# Replacing residues in a minibinder against a bacterial YHS domain protein

The surface that this binder covered on its target, a bacterial YHS domain-containing protein, had an acidic loop on one side and a helix rich in arginine and lysine on the other. It also included a less polar patch of methionine, cysteine and tyrosine side chains.

Target sequence: MKLFLIPLISFLYIAISNAENKECPIMVGDEIDEEEVVEFEGKKVYFCCTACVKIWDKNPKYIIKAMPKLLPQFSGMDEKLGLDKVELLDQRMCPVYNERLVTPDSPTVEVEGKTVYLYNKSALRRFNKSPEKYIEKAIKEGLLPQLAKKG

Starting binder sequence: RKKRLKRLLKRLKKQYKYLQKIIKDDDDDDDKEEKKKLKKIQSDMKDAEIEVEKFLKENEGKDDDDEDVKKEDEQLRKRIRKPMEKYYKLI

Backbone model:
Amino acid sequence: MKLFLIPLISFLYIAISNAENKECPIMVGDEIDEEEVVEFEGKKVYFCCTACVKIWDKNPKYIIKAMPKLLPQFSGMDEKLGLDKVELLDQRMCPVYNERLVTPDSPTVEVEGKTVYLYNKSALRRFNKSPEKYIEKAIKEGLLPQLAKKG
Amino acid sequence: RKKRLKRLLKRLKKQYKYLQKIIKDDDDDDDKEEKKKLKKIQSDMKDAEIEVEKFLKENEGKDDDDEDVKKEDEQLRKRIRKPMEKYYKLI
């Protein structure tokens, strides 16, 4: 009993106090690559690819605020990081690549007077070929709330 | 042990299936250059998959302390990452 409980408690304590993300915070559902790592505010952050590292480097605080459950190493650091000054987009994910985070630095297109964000140039190109298709699907899935709130 | 390489292989197979869907669903017949790039990446992914699976099968149950096995494991991780990185740049 005591030995079994001690390993479980120790494992949970390590995960909470020295937490590191297990999934890419930008390509949701993708496993991290241990070689794709940065340090931010004394914490290690892991990604699935170099492209995600580059996206992180442009605006790490935005990503921390947008994806807090995927970045447990920053839990409780909102005040230290000044996250109250970070304004989130209404949109979280790309309407073309639905599990990829968009940021204020992502490519955009105007749809019915609203700004729609795309993950990258490829997503923008694909969106522009068939905008009605991606808009209809994305609204149905709740990915473009700025368009669904139109009343 | 070879857990890192197996994780990369699993990710590669997921990317291969997604890329196959993108190529088949792409209605842009006038973008031949991009379609060529996507098909090249897919071919490179399949070649890497075959090479990695062969290595994993040939070394099943072997001790990870073998220097030749460690060297090949490291080379294959670099080998498999190349088409994965191209995929992430285009998709």

The binder had 91 residues and three helices. Helices 1 and 3 met the target's acidic loop, from Asp30 to Glu35, and the patch formed by Met27, Cys48, Cys49 and Tyr97. Helix 2 and the loop before it faced the target's basic helix at Arg125, Arg126 and Lys129.

Each mutant was compared with its parent, the best design up to that point. All structures and effects on binding were computed rather than measured, and they may be mistaken.

## 1. Leu8Tyr and Arg81His

Binder Leu8, in helix 1, grazed target Asp33, while Arg81, in helix 3, formed salt bridges with target Asp33 and Glu35. With both replaced, the modelled interaction was about as strong as before, and the parent was kept. His81 only brushed Asp33, but Tyr8 hydrogen-bonded to it, perhaps offsetting the lost salt bridges.

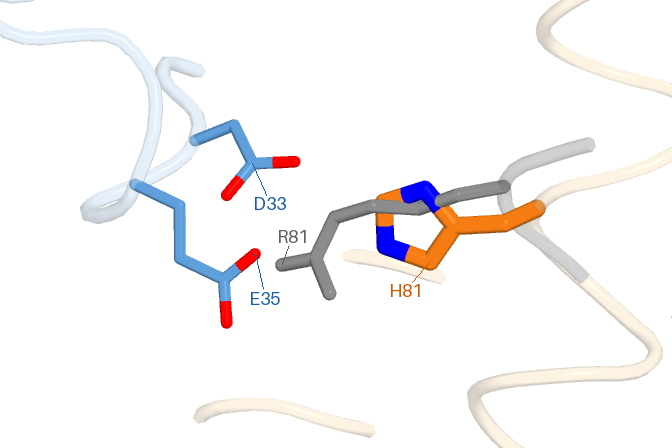
Arg81His beside target Asp33 and Glu35, with the old side chain gray, the new one orange and target residues blue. Throughout, dashed lines are the polar contacts of just the one model drawn; the discussion ignores those that don't recur across predictions.

## 2. Leu8Glu and Arg81Ile

The same binder positions, facing target Asp33 and Glu35, received an acid and a hydrophobic residue. The pair was predicted to impair binding and was dropped. Glu8 put a negative charge near Asp33, and Ile81 made no lasting contact. The binder shifted, parting its Lys14 from target Asp30 and its Tyr88 from target Cys48. Charge repulsion was a plausible cause, though either replacement could have contributed.

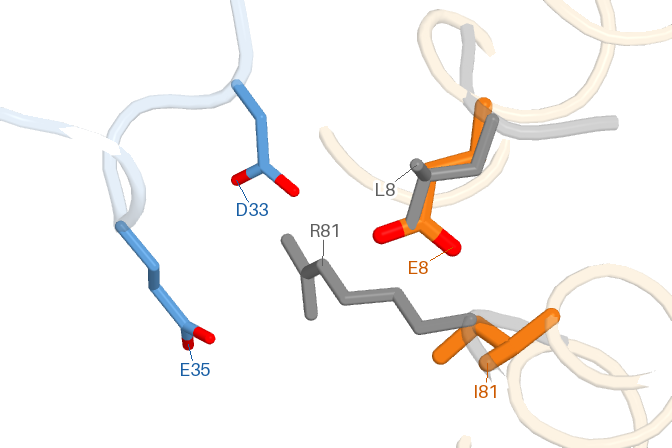
Arg81Ile and Leu8Glu with target Asp33 and Glu35.

## 3. Ile22Asp

Ile22, late in binder helix 1, made only glancing contact with target Tyr97 and Arg126. The modelled interface deteriorated sharply with aspartate there, so isoleucine stayed. The mutant could not be placed reliably on the target. Such light contacts did not explain the loss; possibly the isoleucine supported the binder's own fold.

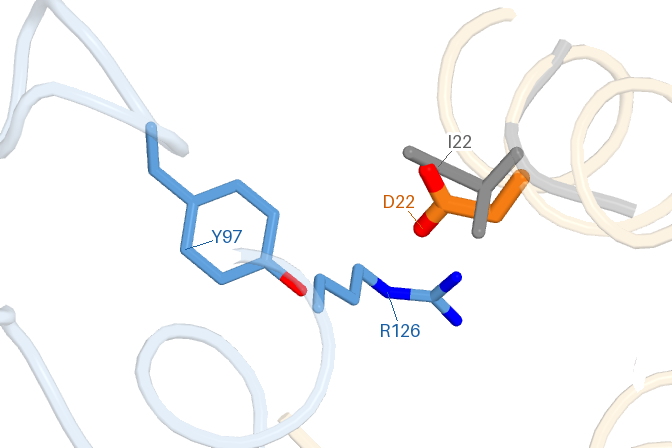
Ile22Asp laid onto the parent's pose, near target Tyr97 and Arg126.

## 4. Glu85Asp

Glu85, in binder helix 3, had no consistent partner on the target. Shortening it left predicted binding essentially unchanged, and the parent remained. Asp85 found no partner either, which probably explained the tolerance.

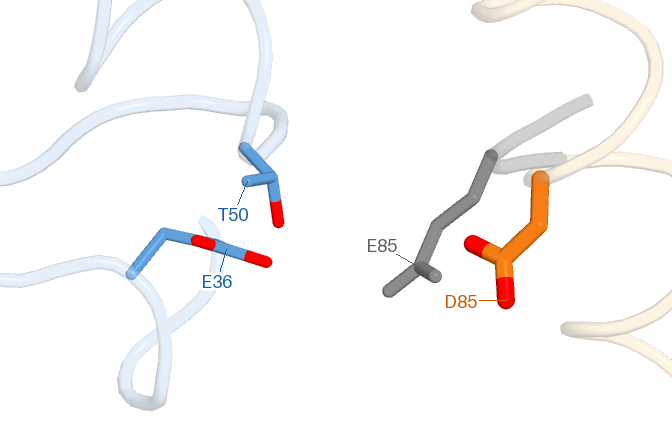
Glu85Asp with target Glu36 and Thr50.

## 5. Arg4Met and Arg11Ile

In binder helix 1, Arg4 formed a salt bridge with target Glu34. Arg11 lay against target Glu31 and Cys48, paired with Asp33 and hydrogen-bonded to the Cys48 backbone. The modelled interaction became far weaker, and the mutant was discarded. No dependable binding arrangement emerged. Hydrophobic side chains may have suited the acidic loop poorly, but their separate effects were unknown.

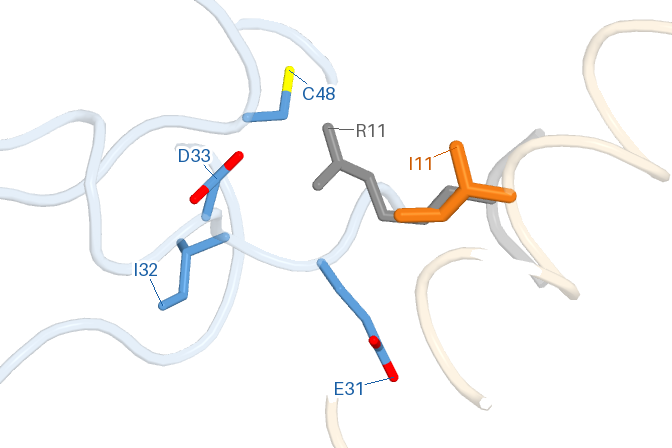
Arg11Ile superimposed on the parent's pose, with target Glu31, Ile32, Asp33 and Cys48.

## 6. Arg7Glu and Ile22Pro

Arg7, in binder helix 1, paired with target Glu34, and Ile22 skimmed target Tyr97 and Arg126. These replacements were predicted to impair binding severely, and neither was kept. The binder's position became uncertain. Glu7 could have been repelled by the acidic loop, while proline, which lacks a backbone amide hydrogen, could have disrupted the helix.

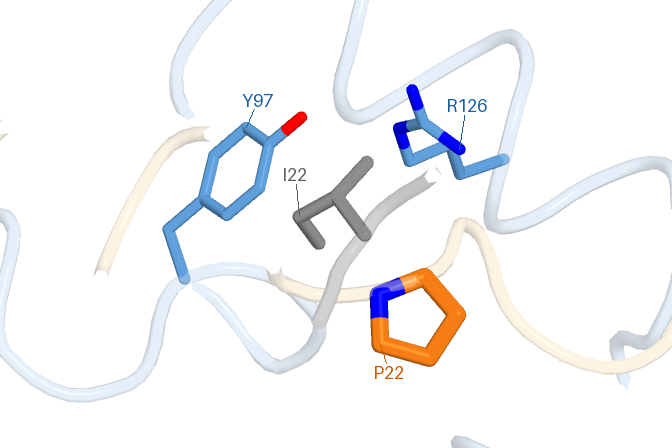
Ile22Pro laid onto the parent's pose, beside target Tyr97 and Arg126.

## 7. Arg7Tyr and Arg11Val

This mutant replaced binder Arg7, the partner of target Glu34, and Arg11, which reached target Glu31, Asp33 and Cys48. The modelled interface deteriorated greatly, leaving the parent in place. There was no trustworthy arrangement to inspect. Valine, like isoleucine, is hydrophobic and branched near the backbone, and may have fitted this polar helical site badly, although Tyr7 could also have been responsible.

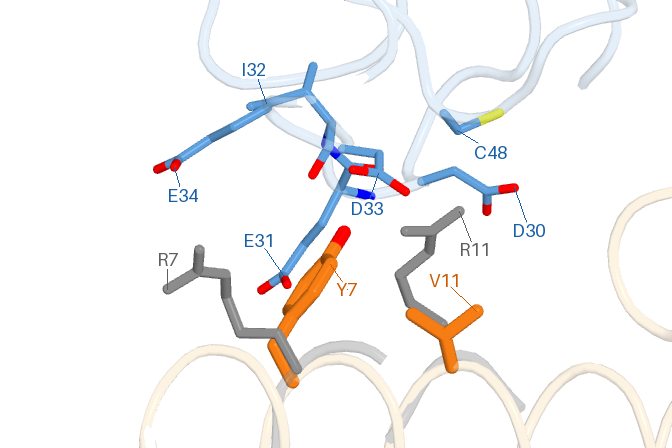
Arg11Val and Arg7Tyr overlaid on the parent's pose, with target Asp30, Glu31, Ile32, Asp33, Glu34 and Cys48.

## 8. Lys89Glu

Lys89, near the end of binder helix 3, made no persistent target contact. Reversing its charge made little difference to predicted binding and was not adopted. Glu89 just reached target Asn120, suggesting a peripheral position where charge mattered little.

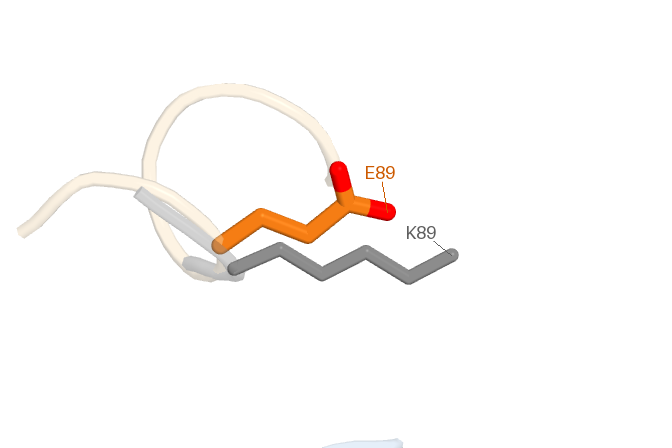
Lys89Glu, with no target residue close enough to be drawn.

## 9. Arg11Asn

Binder Arg11, with its contacts to target Glu31, Asp33 and Cys48, was now replaced alone. The modelled interaction became much stronger, and this mutant became the parent.

Asn11 rested against target Asp30. Along the same helix, Leu8 settled on target Asp33, Lys10 settled on target Glu31, and Lys14 gained a salt bridge with target Glu99, although binder Tyr88 lost its contact with Cys48. A short polar side chain probably let helix 1 sit more snugly on the acidic loop. The arginine's many contacts had not made it the best residue for the site.

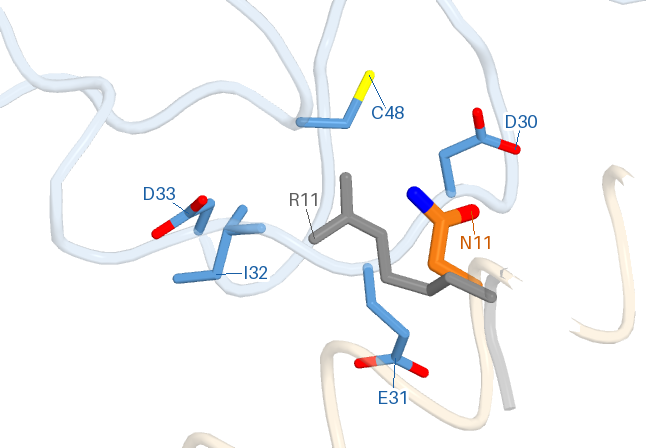
Arg11Asn among target Asp30, Glu31, Ile32, Asp33 and Cys48.

## 10. Lys10Tyr and Tyr88Glu

Binder Lys10 lay against target Glu31 in a salt bridge, and Tyr88 covered target Met27 and Cys49. The modelled interaction held roughly steady, so the parent was retained.

Tyr10 still leaned on Glu31, while Glu88 met target Cys49 and Ala51 and hydrogen-bonded to the Ala51 backbone. Binder Asn11 and Tyr18 gained hydrogen bonds to the target backbone, but Gln15 lost its bond to target Asp30 and Arg81 its packing against target Glu35. Gains and losses may have cancelled.

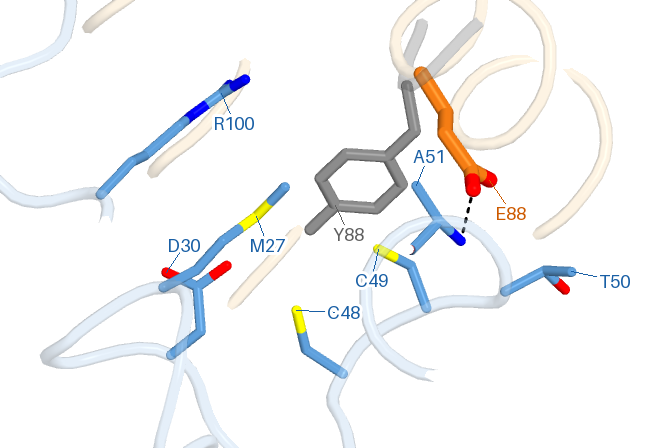
Tyr88Glu with target Met27, Asp30, Cys48, Cys49, Thr50, Ala51 and Arg100.

## 11. Asp30Ile and Tyr88Phe

The binder's own Asp30, in the loop after helix 1, brushed target Lys129, while Tyr88 sat on target Met27 and Cys49. Together the replacements were predicted to improve binding, and both were carried forward.

Ile30 and Phe88 kept those same contacts. Nearby, binder Asp26 gained a salt bridge with target Lys133, and binder Asp29 met target Arg126 and hydrogen-bonded to Ser130. The loop may have settled better against the basic helix, or phenylalanine may have suited the sulfur-containing patch; neither replacement was tested alone.

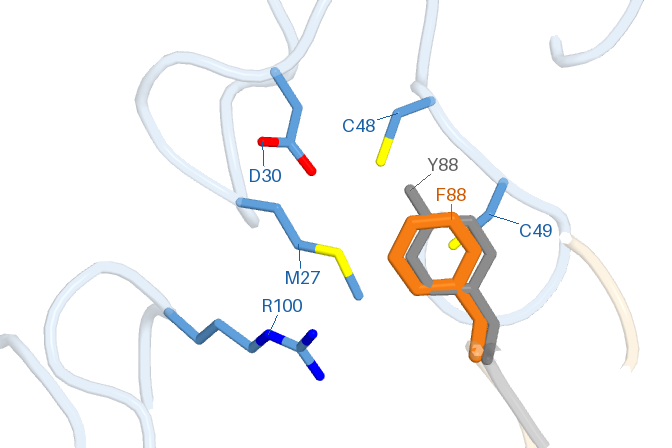
Tyr88Phe with target Met27, Asp30, Cys48, Cys49 and Arg100.

## 12. Lys14Ile

Lys14, in binder helix 1, formed salt bridges with target Asp30 and Glu99 and a hydrogen bond to the Gly29 backbone. With isoleucine the modelled interaction got weaker, and lysine was kept. Ile14 merely grazed target Gly29, Asp30 and Glu31. Although binder Asp26 gained packing against target Arg126, this apparently could not make up for removing a positive charge between acids.

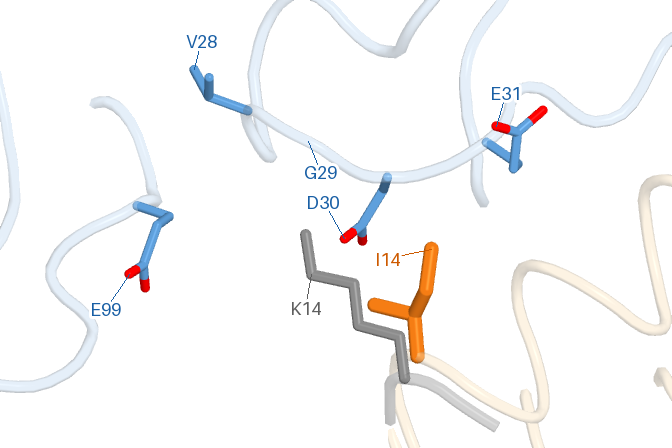
Lys14Ile near target Val28, Gly29, Asp30, Glu31 and Glu99.

## 13. Leu8Arg and Asp29Gly

Binder Leu8 rested on target Asp33. In the binder's loop, Asp29 lay against target Arg126 and Tyr134, hydrogen-bonded to Ser130 and Tyr134, and paired with Lys133. The modelled interface deteriorated, and the parent stood.

Arg8 formed salt bridges with target Asp33 and Glu35, but Gly29 scarcely reached target Arg126 and Lys129. Binder Asp26 lost its salt bridges, while Asp27 picked up target Lys133. Losing the Asp29 network probably outweighed the new pairings, though a cost from Arg8 could not be excluded.

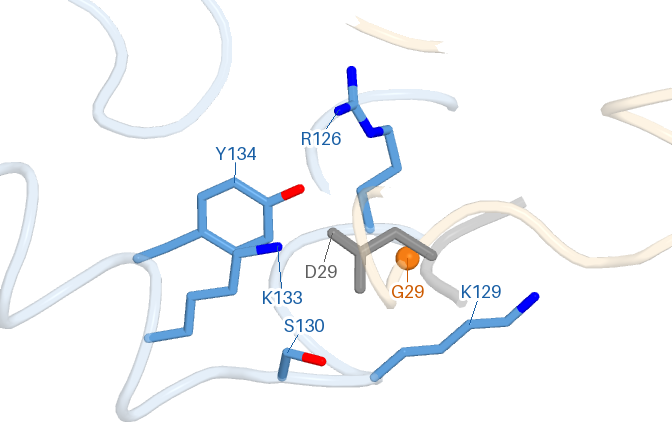
Asp29Gly facing target Arg126, Lys129, Ser130, Lys133 and Tyr134.

## 14. Arg4Gln and Gln15Tyr

In binder helix 1, Arg4 now lay against target Glu34, and Gln15 hydrogen-bonded to target Asp30. The modelled interaction got stronger, making this mutant the new parent.

Gln4 contacted target Asp33 and Glu34 and bonded to the Glu34 backbone. Tyr15 kept the hydrogen bond to Asp30 and added packing against it. Binder Asn11 gained a hydrogen bond to the target's Glu31 backbone, and Tyr18 gained one to target Arg126. A closer fit along helix 1, from either replacement, may have outweighed the costs: binder Lys14 lost its backbone bond, Asp26 lost its salt bridges, and Lys21 approached the like-charged target Lys137.

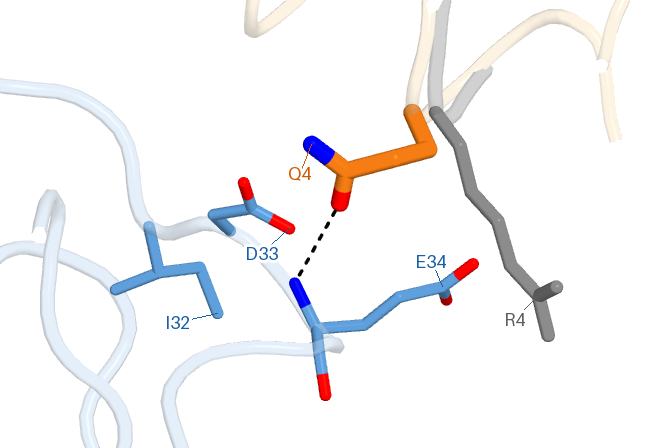
Arg4Gln beside target Ile32, Asp33 and Glu34.

## 15. Arg7Lys and Asp28Lys

Binder Arg7 lay across target Glu31 and Ile32, and loop residue Asp28 lightly touched target Lys129. Predicted binding hardly moved, and the parent was kept. Lys7 retained the Glu31 contact, while Lys28 stayed at the fringe. Binder Gln4 gained a bond to the target's Ile32 backbone and Asp29 lost packing against Lys129, small changes that may have balanced.

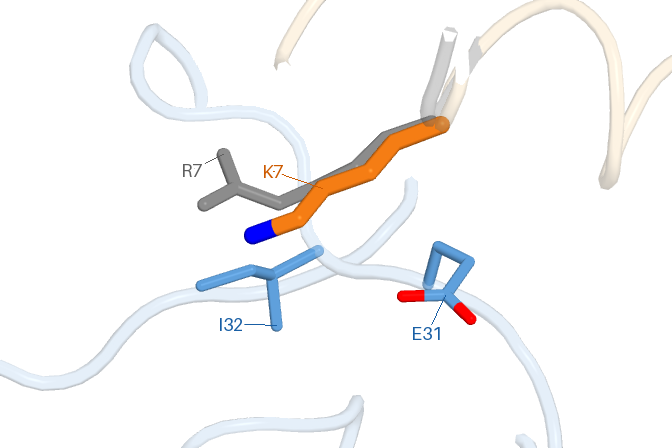
Arg7Lys with target Glu31 and Ile32.

## 16. Lys10Arg and Asp28Lys

The same loop replacement near target Lys129 was combined with a change at binder Lys10, the salt-bridge partner of target Glu31. The modelled interface was about as good as before, and neither replacement was adopted. Binder Asp29 again lost packing against Lys129. Arg10 reproduced the lysine's packing and salt bridge, suggesting that either basic residue could serve.

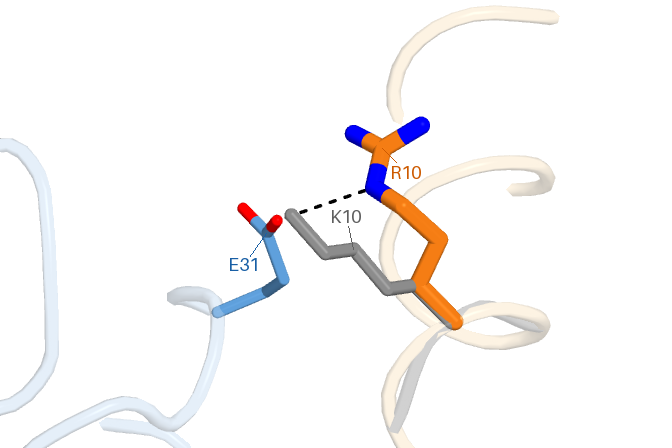
Lys10Arg beside target Glu31.

## 17. Leu8Glu

Binder Leu8, resting on target Asp33, was replaced alone. Glutamate was predicted to impair binding greatly, so leucine stayed. Glu8 brought its negative charge close to Asp33, and contacts rearranged: binder Arg7 paired with target Glu34, Arg77 switched from target Glu34 to Glu35, and Tyr18 lost its bond to target Arg126. Repulsion was the likely cause, consistent with mutant 2 and with the tolerance of uncharged tyrosine in mutant 1.

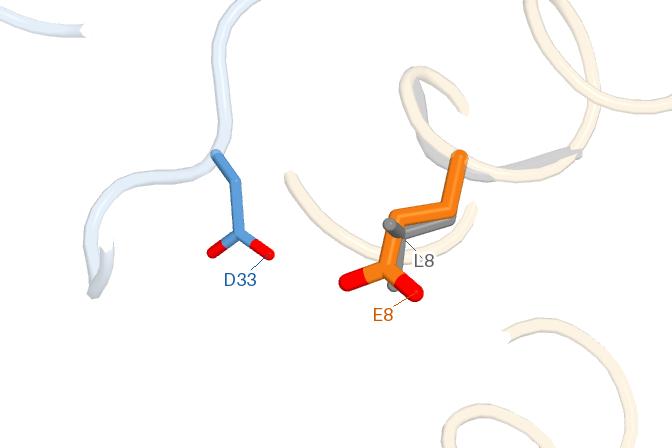
Leu8Glu beside target Asp33.

## What the target wanted from a binder

The best design was mutant 14, which carried Arg4Gln, Arg11Asn, Gln15Tyr, Asp30Ile and Tyr88Phe. Its modelled interaction was far stronger than that of the starting design, and its interface was predicted with confidence.

Final binder sequence: RKKQLKRLLKNLKKYYKYLQKIIKDDDDDIDKEEKKKLKKIQSDMKDAEIEVEKFLKENEGKDDDDEDVKKEDEQLRKRIRKPMEKYFKLI

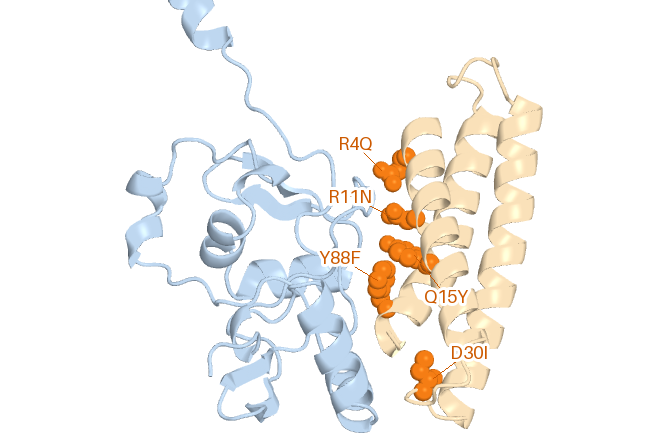
The final complex, with the target pale blue, the binder pale orange and side chains that differ from the start as orange spheres.

Along the target's acidic loop, the predictions favored a mixture of neutral and basic side chains on binder helix 1. The clearest evidence supported a short polar residue at position 11, lysine at 14 to pair with target Asp30 and Glu99, and a non-acidic residue such as leucine at 8. Gln4 and Tyr15, both able to pack and hydrogen-bond, were favored as a pair, while positions 7 and 10 accepted lysine or arginine. From helix 3, Arg77 and Arg81 added salt bridges, though Arg81 was replaceable in one mutant.

Against the basic helix, the favored design presented acidic Asp27, Asp29 and Glu34, alongside Ile30. Over the less polar patch it placed aromatic Tyr18 and Phe88, although position 88 also tolerated glutamate in a double mutant. The backbone of binder Leu90 and Ile91 supplied further hydrogen bonds, but those positions were never varied.

The predictions argued against an acid at binder position 8 or 22 and against isoleucine at 14. With less certainty, because these came in double mutants, they also disfavored branched hydrophobic residues at 11, proline at 22 and glycine at 29.